# Shaping a minibinder for an isochorismatase family protein

The target is an isochorismatase family protein from Candidatus Woesearchaeota archaeon.

Target sequence: MINTNDLGIAIVDMQESFLKKIPEEEVKRLVKKQRRVLEVAAQKDIPVLVFEYDIGERTINEISENVKAVPRNTSLQKIYANGFEPEEIRGEVKPKDWFLEQKVKRILFSGVYATDCVADTGLGARNAGFDILFSRALVNQNEVPFGGFETYFSFLGFQIISYKQLIRY

Starting binder: QIEIEKSRGYEYSTSDVLTGEEIYEIVEALADSNVINILNVNFRKDGEVKEISLAVVLKNGRLKIFAKIGDIIRRITLEEILNL

Computed backbone of the complex, before any changes:
Amino acid sequence: MINTNDLGIAIVDMQESFLKKIPEEEVKRLVKKQRRVLEVAAQKDIPVLVFEYDIGERTINEISENVKAVPRNTSLQKIYANGFEPEEIRGEVKPKDWFLEQKVKRILFSGVYATDCVADTGLGARNAGFDILFSRALVNQNEVPFGGFETYFSFLGFQIISYKQLIRY
Amino acid sequence: QIEIEKSRGYEYSTSDVLTGEEIYEIVEALADSNVINILNVNFRKDGEVKEISLAVVLKNGRLKIFAKIGDIIRRITLEEILNL
């Protein structure tokens, strides 16, 4: 059972151009797992921030539909891999300020690519003062098995959480 | 010759105190598009021996390096490594 009182969720770059580079079955699995987590977020009122890379594409419908059901949600566009860079966000609300307003202290990162935007944005959040979490079920990469991936996330300060414990209800 | 030991999980270490140029050469040798390698080394700054850990990421022909010194983790360039 995971305490969700100060938990926020970041959905990173779930956009068609990035997902096309991942095997279709892995994309389907990732989407299924993210949708389940977003159902829990709606039930437990866990705030959700959607990061979108500024490439003229929105988050895919299967994910954005579930985000809409979450009472506290927003989306931001970023022009760099690190979505927490203050000068790189398009819009009025900065991700640090938004999560702090939601009283979030720990952020669960989900999306693609694990070693690119997810990792970079996670490190940005760590440097902004948040605890950063991931689950292997909630990230993916655009390449075949990538050695050192979990060691890299650990190096960056990510804490691993259990997907099953997160969705247990 | 610099002796580098590989541990399990793609980590490499040496007990030697290295120059920025020596660290640079190892980082280039560890750059691999299929593996993220961690390098743990010592360097000298202002007369003190300090530890640095480097995560070496090569993706789409681009080298991305993160440095951990104490509690600080940030992106670092090859030029910055040379100037250690």
């Amino acid at each position: 059972m995971i305490n969700t009182n100060d938990l926020g969720i970041a959905i990173v770059d779930m956009q068609e151009s990035f997902l096309k580079k991942i095997p279709e079955e892995e994309v389907k699995r990732l989407v299924k797992k993210q949708r389940r987590v977003l159902e829990v977020a709606a039930q437990k009122d866990i705030p959700v921030l959607v990061f979108e890379y500024d490439i003229g594409e929105r988050t895919i419908n299967e994910i954005s539909e579930n985000v809409k059901a979450v009472p506290r949600n927003t989306s931001l566009q970023k022009i760099y891999a690190n979505g927490f860079e203050p000068e790189e966000i398009r819009g009025e609300v900065k991700p640090k300020d938004w999560f702090l307003e939601q009283k979030v202290k720990r952020i669960l990162f989900s999306g693609v690519y694990a070693t690119d935007c997810v990792a970079d944005t996670g490190l940005g959040a760590r440097n902004a003062g948040f605890d950063i979490l991931f689950s292997r079920a909630l990230v993916n990469q655009n390449e075949v098995p990538f050695g050192g991936f979990e060691t890299y996330f650990s190096f960056l300060g990510f804490q691993i959480i259990s997907y099953k414990q997160l969705i247990r209800y | 010759q610099i002796e580098i030991e590989k541990s399990r999980g793609y980590e490499y270490s040496t007990s030697d105190v290295l120059t920025g140029e020596e660290i640079y050469e190892i980082v280039e040798a560890l750059a691999d598009s299929n593996v993220i390698n961690i390098l743990n080394v010592n360097f000298r700054k202002d007369g003190e021996v300090k530890e640095i850990s480097l995560a070496v990421v090569l993706k789409n022909g681009r080298l991305k390096i993160f440095a951990k010194i104490g509690d600080i983790i940030r992106r670092i360039t090859l030029e910055e490594i040379l100037n250690l």

Nothing here is measured: all structures and effects on binding are computed predictions.

## Trial 1

Q: Binder Y10 has no stable contact, N34 grazes target P145, and D71's backbone hydrogen-bonds to target R126. What effect does Y10N+N34F+D71Q have?

A: Unfavourable: predicted binding suffers, so the start remains the running best. Q71 only brushes target R126, and the lost bond may contribute.

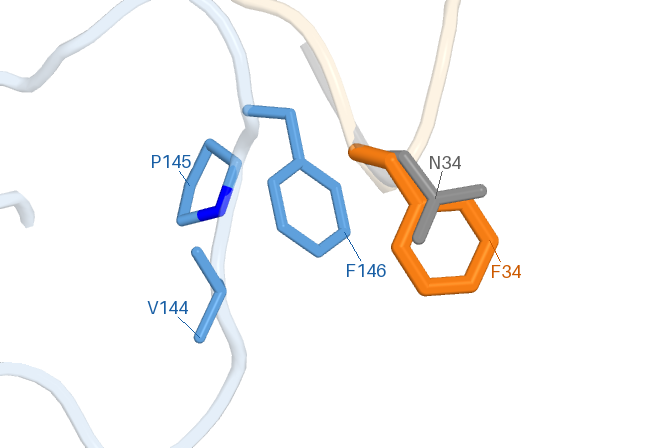
N34F near target V144, P145 and F146, with the old side chain gray, the new orange and target residues blue. Throughout, dashed lines are the polar contacts of just the one model drawn; only those that persist from model to model count as bonds in the text.

## Trial 2

Q: Binder F66 and I73 together cover target L123, R126, Y152, F155 and L156, while K68 hydrogen-bonds to target F155's backbone. How would you describe the impact of F66Y+K68Q+I73L?

A: Strongly negative, most likely. No reliable pose emerges to show which change is responsible.

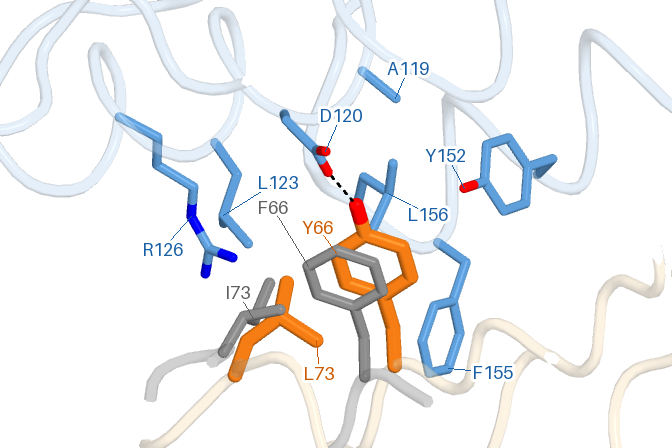
F66Y+I73L near target L123, Y152 and L156.

## Trial 3

Q: Binder I36 rests on target G148 and Y152, and I38 and K68 on target F155. Does I36V+I38S+K68R reduce binding?

A: Yes, it is predicted to fall sharply. The pose is uncertain, but trimming two isoleucines may sacrifice hydrophobic packing.

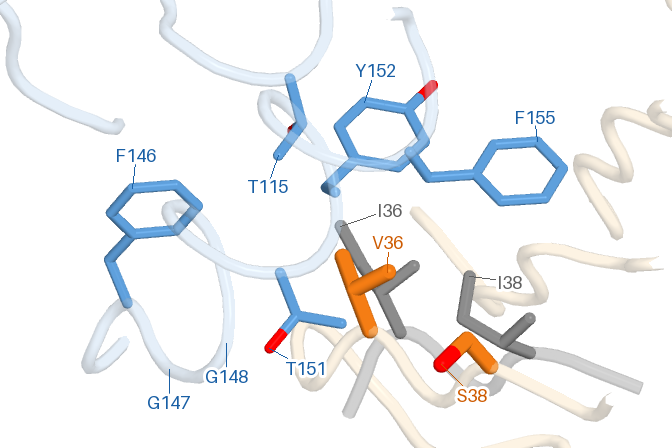
I36V+I38S near target G148, Y152 and F155.

## Trial 4

Q: Binder N34 grazes target P145, K64 forms salt bridges with target D116 and D120, and I73 lies against target L123 and L156. Does binding get worse or better with N34F+K64E+I73F?

A: Much worse, most likely. No dependable structure results, though glutamate facing two aspartates could turn attraction into repulsion.

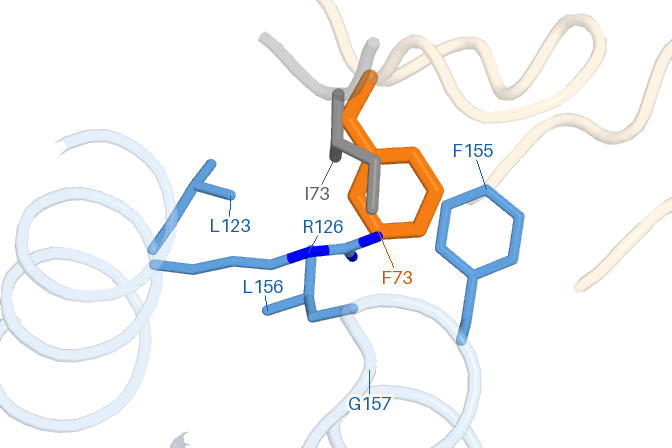
I73F near target L123, R126 and L156.

## Trial 5

Q: Binder N34 only skims target P145. After N34L alone, does the binder attach better?

A: No, it is predicted to attach less well. Its placement is unclear, and so faint an original contact does not explain the loss.

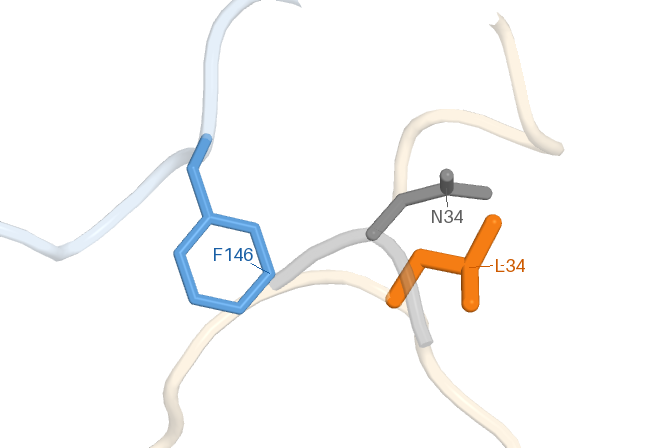
N34L, overlaid on the earlier design's pose, near target F146.

## Trial 6

Q: Binder N34 skims target P145, K59 pairs with target D116, and K68 bonds to target F155's backbone. Does N34Y+K59F+K68M make a better or worse binder?

A: A far worse one, by prediction, with no settled pose. Neither lysine's replacement can keep its polar bonds, which may matter.

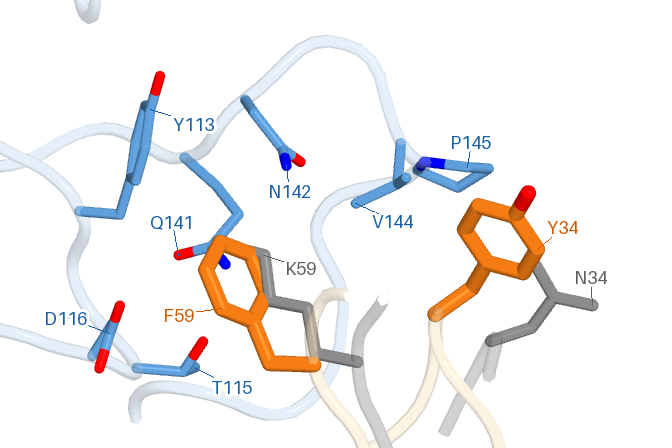
N34Y+K59F near target D116, N142 and P145.

## Trial 7

Q: Binder A55 and F66 both touch target Y152, and D71's backbone bonds to target R126. How would you characterise A55D+F66I+D71P?

A: Very unfavourable: predicted binding suffers badly. The new contacts are unresolved; burying a charge beside aromatic rings is one possible cause.

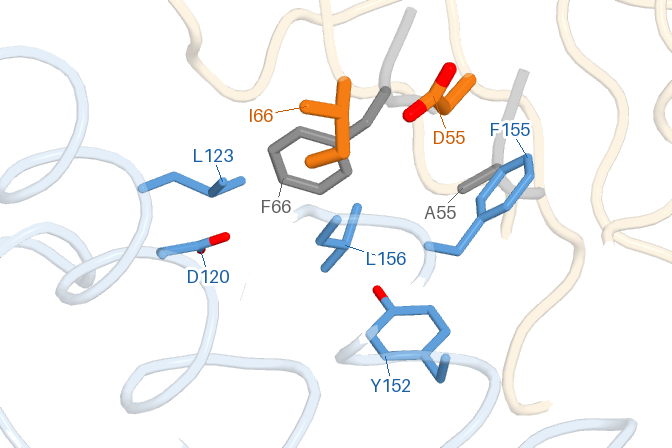
A55D+F66I near target L123, Y152 and F155.

## Trial 8

Q: Binder A55 sits on strand 4, against target Y152 and F155. What impact does A55M have?

A: Strongly positive, most likely, and this becomes the running best. M55 keeps both contacts and reaches target L156, suggesting that its flexible, nonpolar chain fills space alanine leaves empty. Nearby, binder F66 gains contact with target F155, while K64 gains a hydrogen bond to target Y152 and loses its salt bridge to target D120.

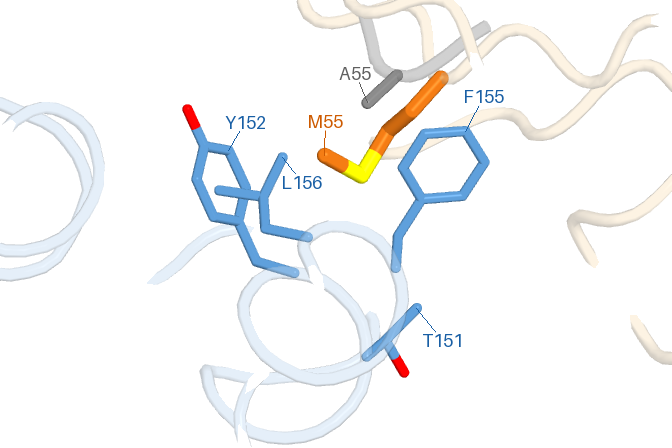
A55M near target Y152, F155 and L156.

## Trial 9

Q: Binder M55 now nestles among target Y152, F155 and L156. Does M55N reduce binding?

A: Yes, modelled binding drops steeply, leaving no trustworthy pose. A shorter, polar amide probably suits this hydrophobic patch poorly.

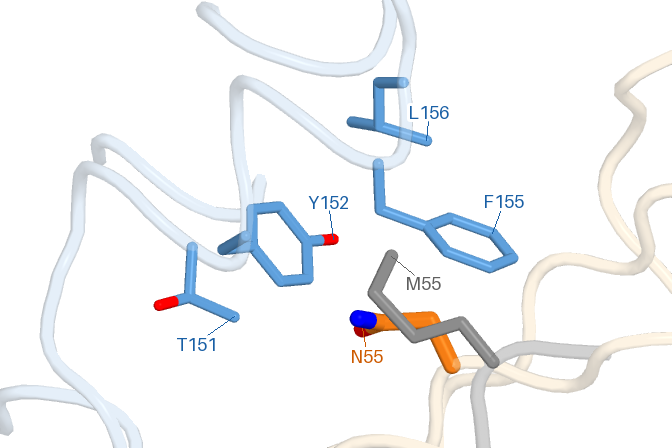
M55N near target Y152, F155 and L156.

## Trial 10

Q: Binder I38, S53 and K68 all lean on target F155 from neighbouring strands. Is binding worse or better with I38W+S53L+K68L?

A: Far worse, most likely. The geometry is uncertain, but tryptophan and leucine may crowd that ring.

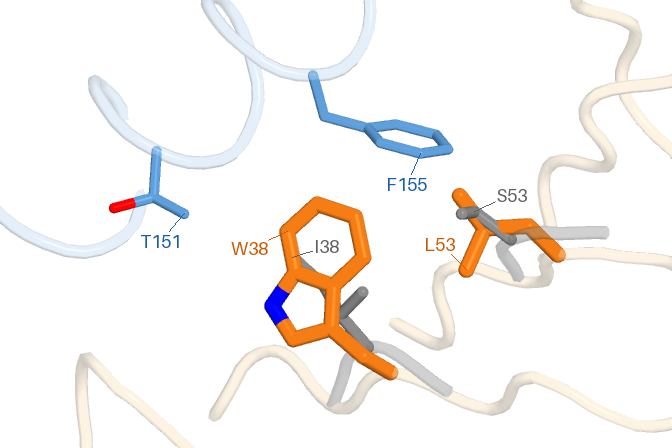
I38W+S53L near target T151 and F155.

## Trial 11

Q: Binder N34 now shares a backbone hydrogen bond with target F146, while I36 and M55 both meet target Y152. Does the binder attach better after N34L+I36W+M55F?

A: No, it is expected to attach far less well. L34 has no lasting contact, W36 shifts to target F146 and T151, and F55 misses target L156. The rigid rings may fit less snugly.

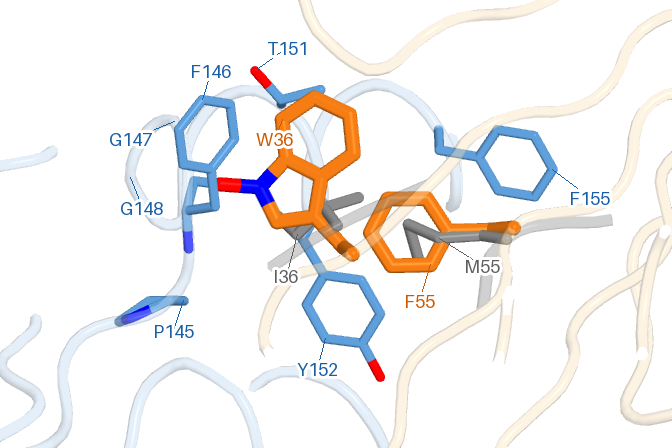
I36W+M55F near target F146, T151, Y152 and F155.

## Trial 12

Q: Binder L54 brushes target F155, while F66 and I73 both press on target L123 and L156. Does L54V+F66Y+I73V give a better or worse binder?

A: A better one, by prediction, and all three changes join the running best. Y66 keeps its packing and adds hydrogen bonds to target D120 and Y152. V73's backbone bonds to target N127, and binder N34 gains bonds to target E143 and V144. The new hydroxyl plausibly helps, but F66Y also features in trial 2's loss, so context seems to matter.

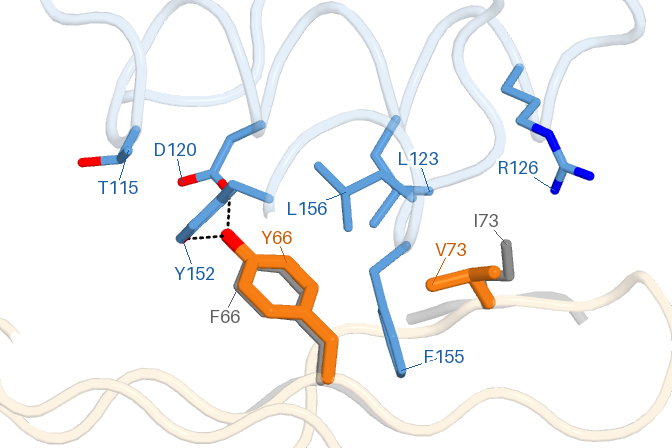
F66Y+I73V near target D120, L123 and Y152.

## Trial 13

Q: Binder loop residue I36 touches target P145, G147, T151 and Y152, and its backbone bonds to target F146. What is the effect of I36L?

A: Unfavourable: computed binding suffers. L36 retains only target Y152, and binder N34 loses its bonds to target E143 and V144. Isoleucine's branching near the backbone may help seat the loop.

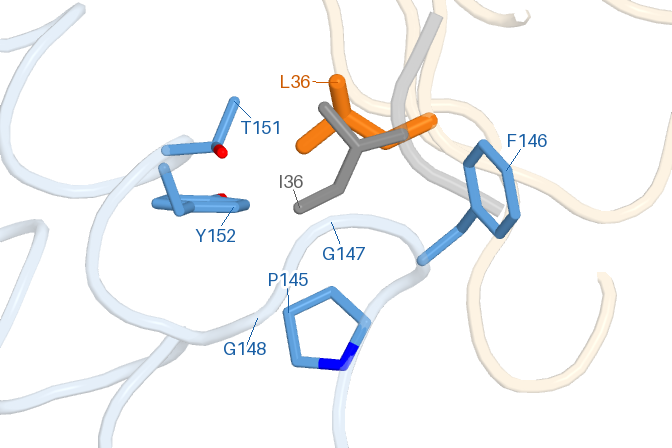
I36L near target P145, F146 and Y152.

## Trial 14

Q: Binder N34 bonds to target E143, V144 and F146, V57 touches target Y152, and K68 bonds to target F155's backbone. How would you rate N34S+V57I+K68M?

A: Strongly negative, most likely. I57 adds contact with target P145, but S34 and M68 make no hydrogen bonds to the target, and binder I36 and V73 lose theirs. Those losses probably outweigh the extra packing.

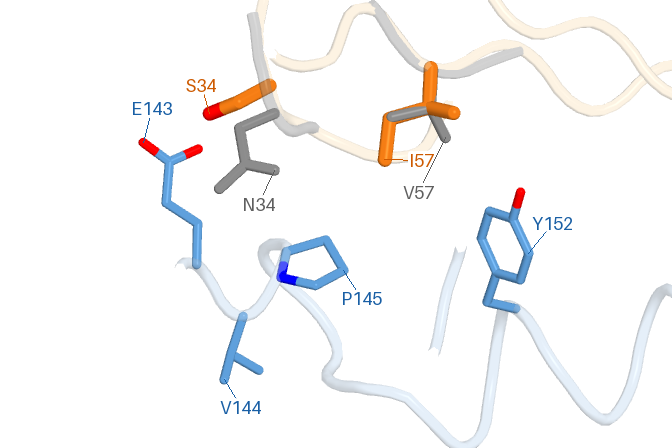
N34S+V57I near target E143, P145 and Y152.

## Trial 15

Q: Binder N34 holds the loop around target E143, V54 grazes target F155, and M55 meets target Y152, F155 and L156. Does N34L+V54M+M55W reduce binding?

A: Yes, a large fall is predicted, and the binder cannot be placed reliably. Leucine lacks asparagine's bonding amide, and tryptophan may be too bulky.

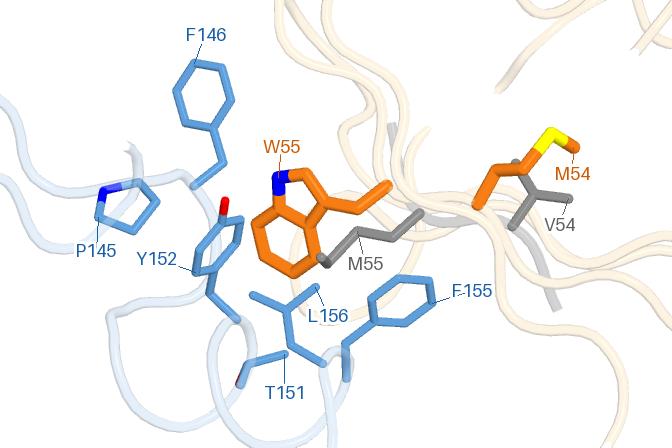
V54M+M55W near target Y152, F155 and L156.

## Trial 16

Q: Binder Y10 rests on target F146, K68 bonds to target F155's backbone, and R75 forms a salt bridge with target D120. Does Y10F+K68R+R75K make binding worse or better?

A: Better, most likely, and this becomes the running best. All three interactions persist, and K75 also packs against target D120, although binder M55 loses touch with target L156. Similar chemistry with a finer fit may explain the gain, but no single change can be credited.

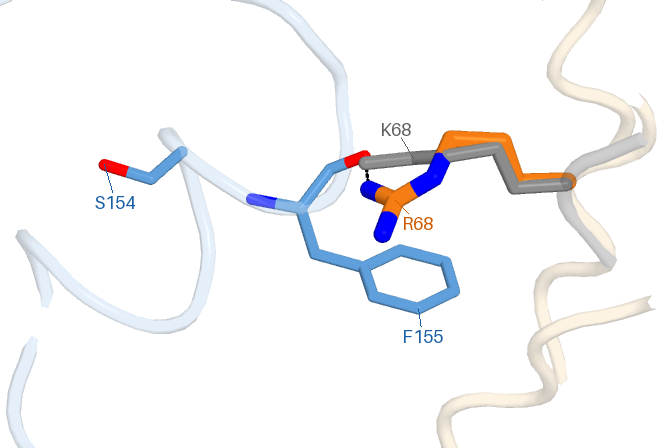
K68R near target S154 and F155.

## Trial 17

Q: Binder F10 lies on target F146, whose backbone bonds to those of binder N34 and I36. Does the binder attach better after F10M+N34I+I36V?

A: No, predicted attachment is much poorer. M10 and I34 make no stable contact, and V36 merely rests on target F146. Losing the loop's hydrogen bonds is a likely reason.

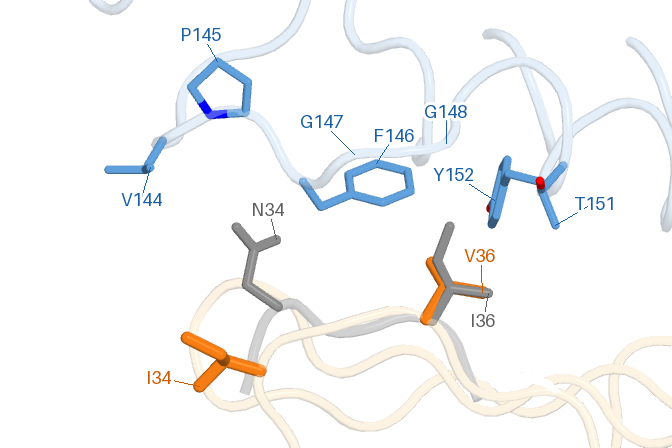
N34I+I36V near target V144, P145 and F146.

## The overall best design

The design from trial 16 is best overall, carrying Y10F+L54V+A55M+F66Y+K68R+I73V+R75K. It is predicted to bind far better than the start, through a confidently modelled interface.

Final binder: QIEIEKSRGFEYSTSDVLTGEEIYEIVEALADSNVINILNVNFRKDGEVKEISVMVVLKNGRLKIYARIGDIVRKITLEEILNL

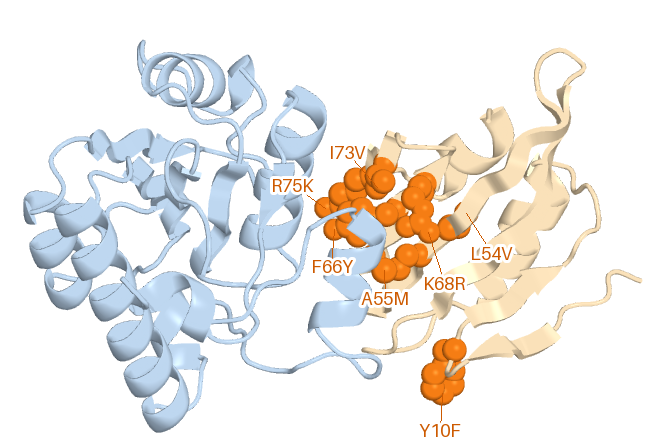
The final complex, with the target pale blue, the binder pale orange and side chains that differ from the start as orange spheres.

## What this target wants

The predictions favour close-fitting hydrophobic cover over target L123, Y152, F155 and L156. Methionine at binder position 55 has the clearest support, as the only gain from a lone change. Binder I38, S53, V57, Y66 and V73 complete that cover, with Y66 also hydrogen-bonding to target D120.

Around this patch, they favour positive side chains: binder K59 and K64 facing target D116, K75 facing target D120, and R68 reaching target F155's backbone. Along the target loop from E143 to G147, they favour asparagine at binder position 34, isoleucine at 36 and an aromatic ring at 10.

Single changes argue against asparagine at binder position 55 and leucine at 34 or 36. Combined changes suggest, less firmly, avoiding charge or large rings at 55, extra bulk at 38 and 53, and loss of positive charge at 59, 64 or 68.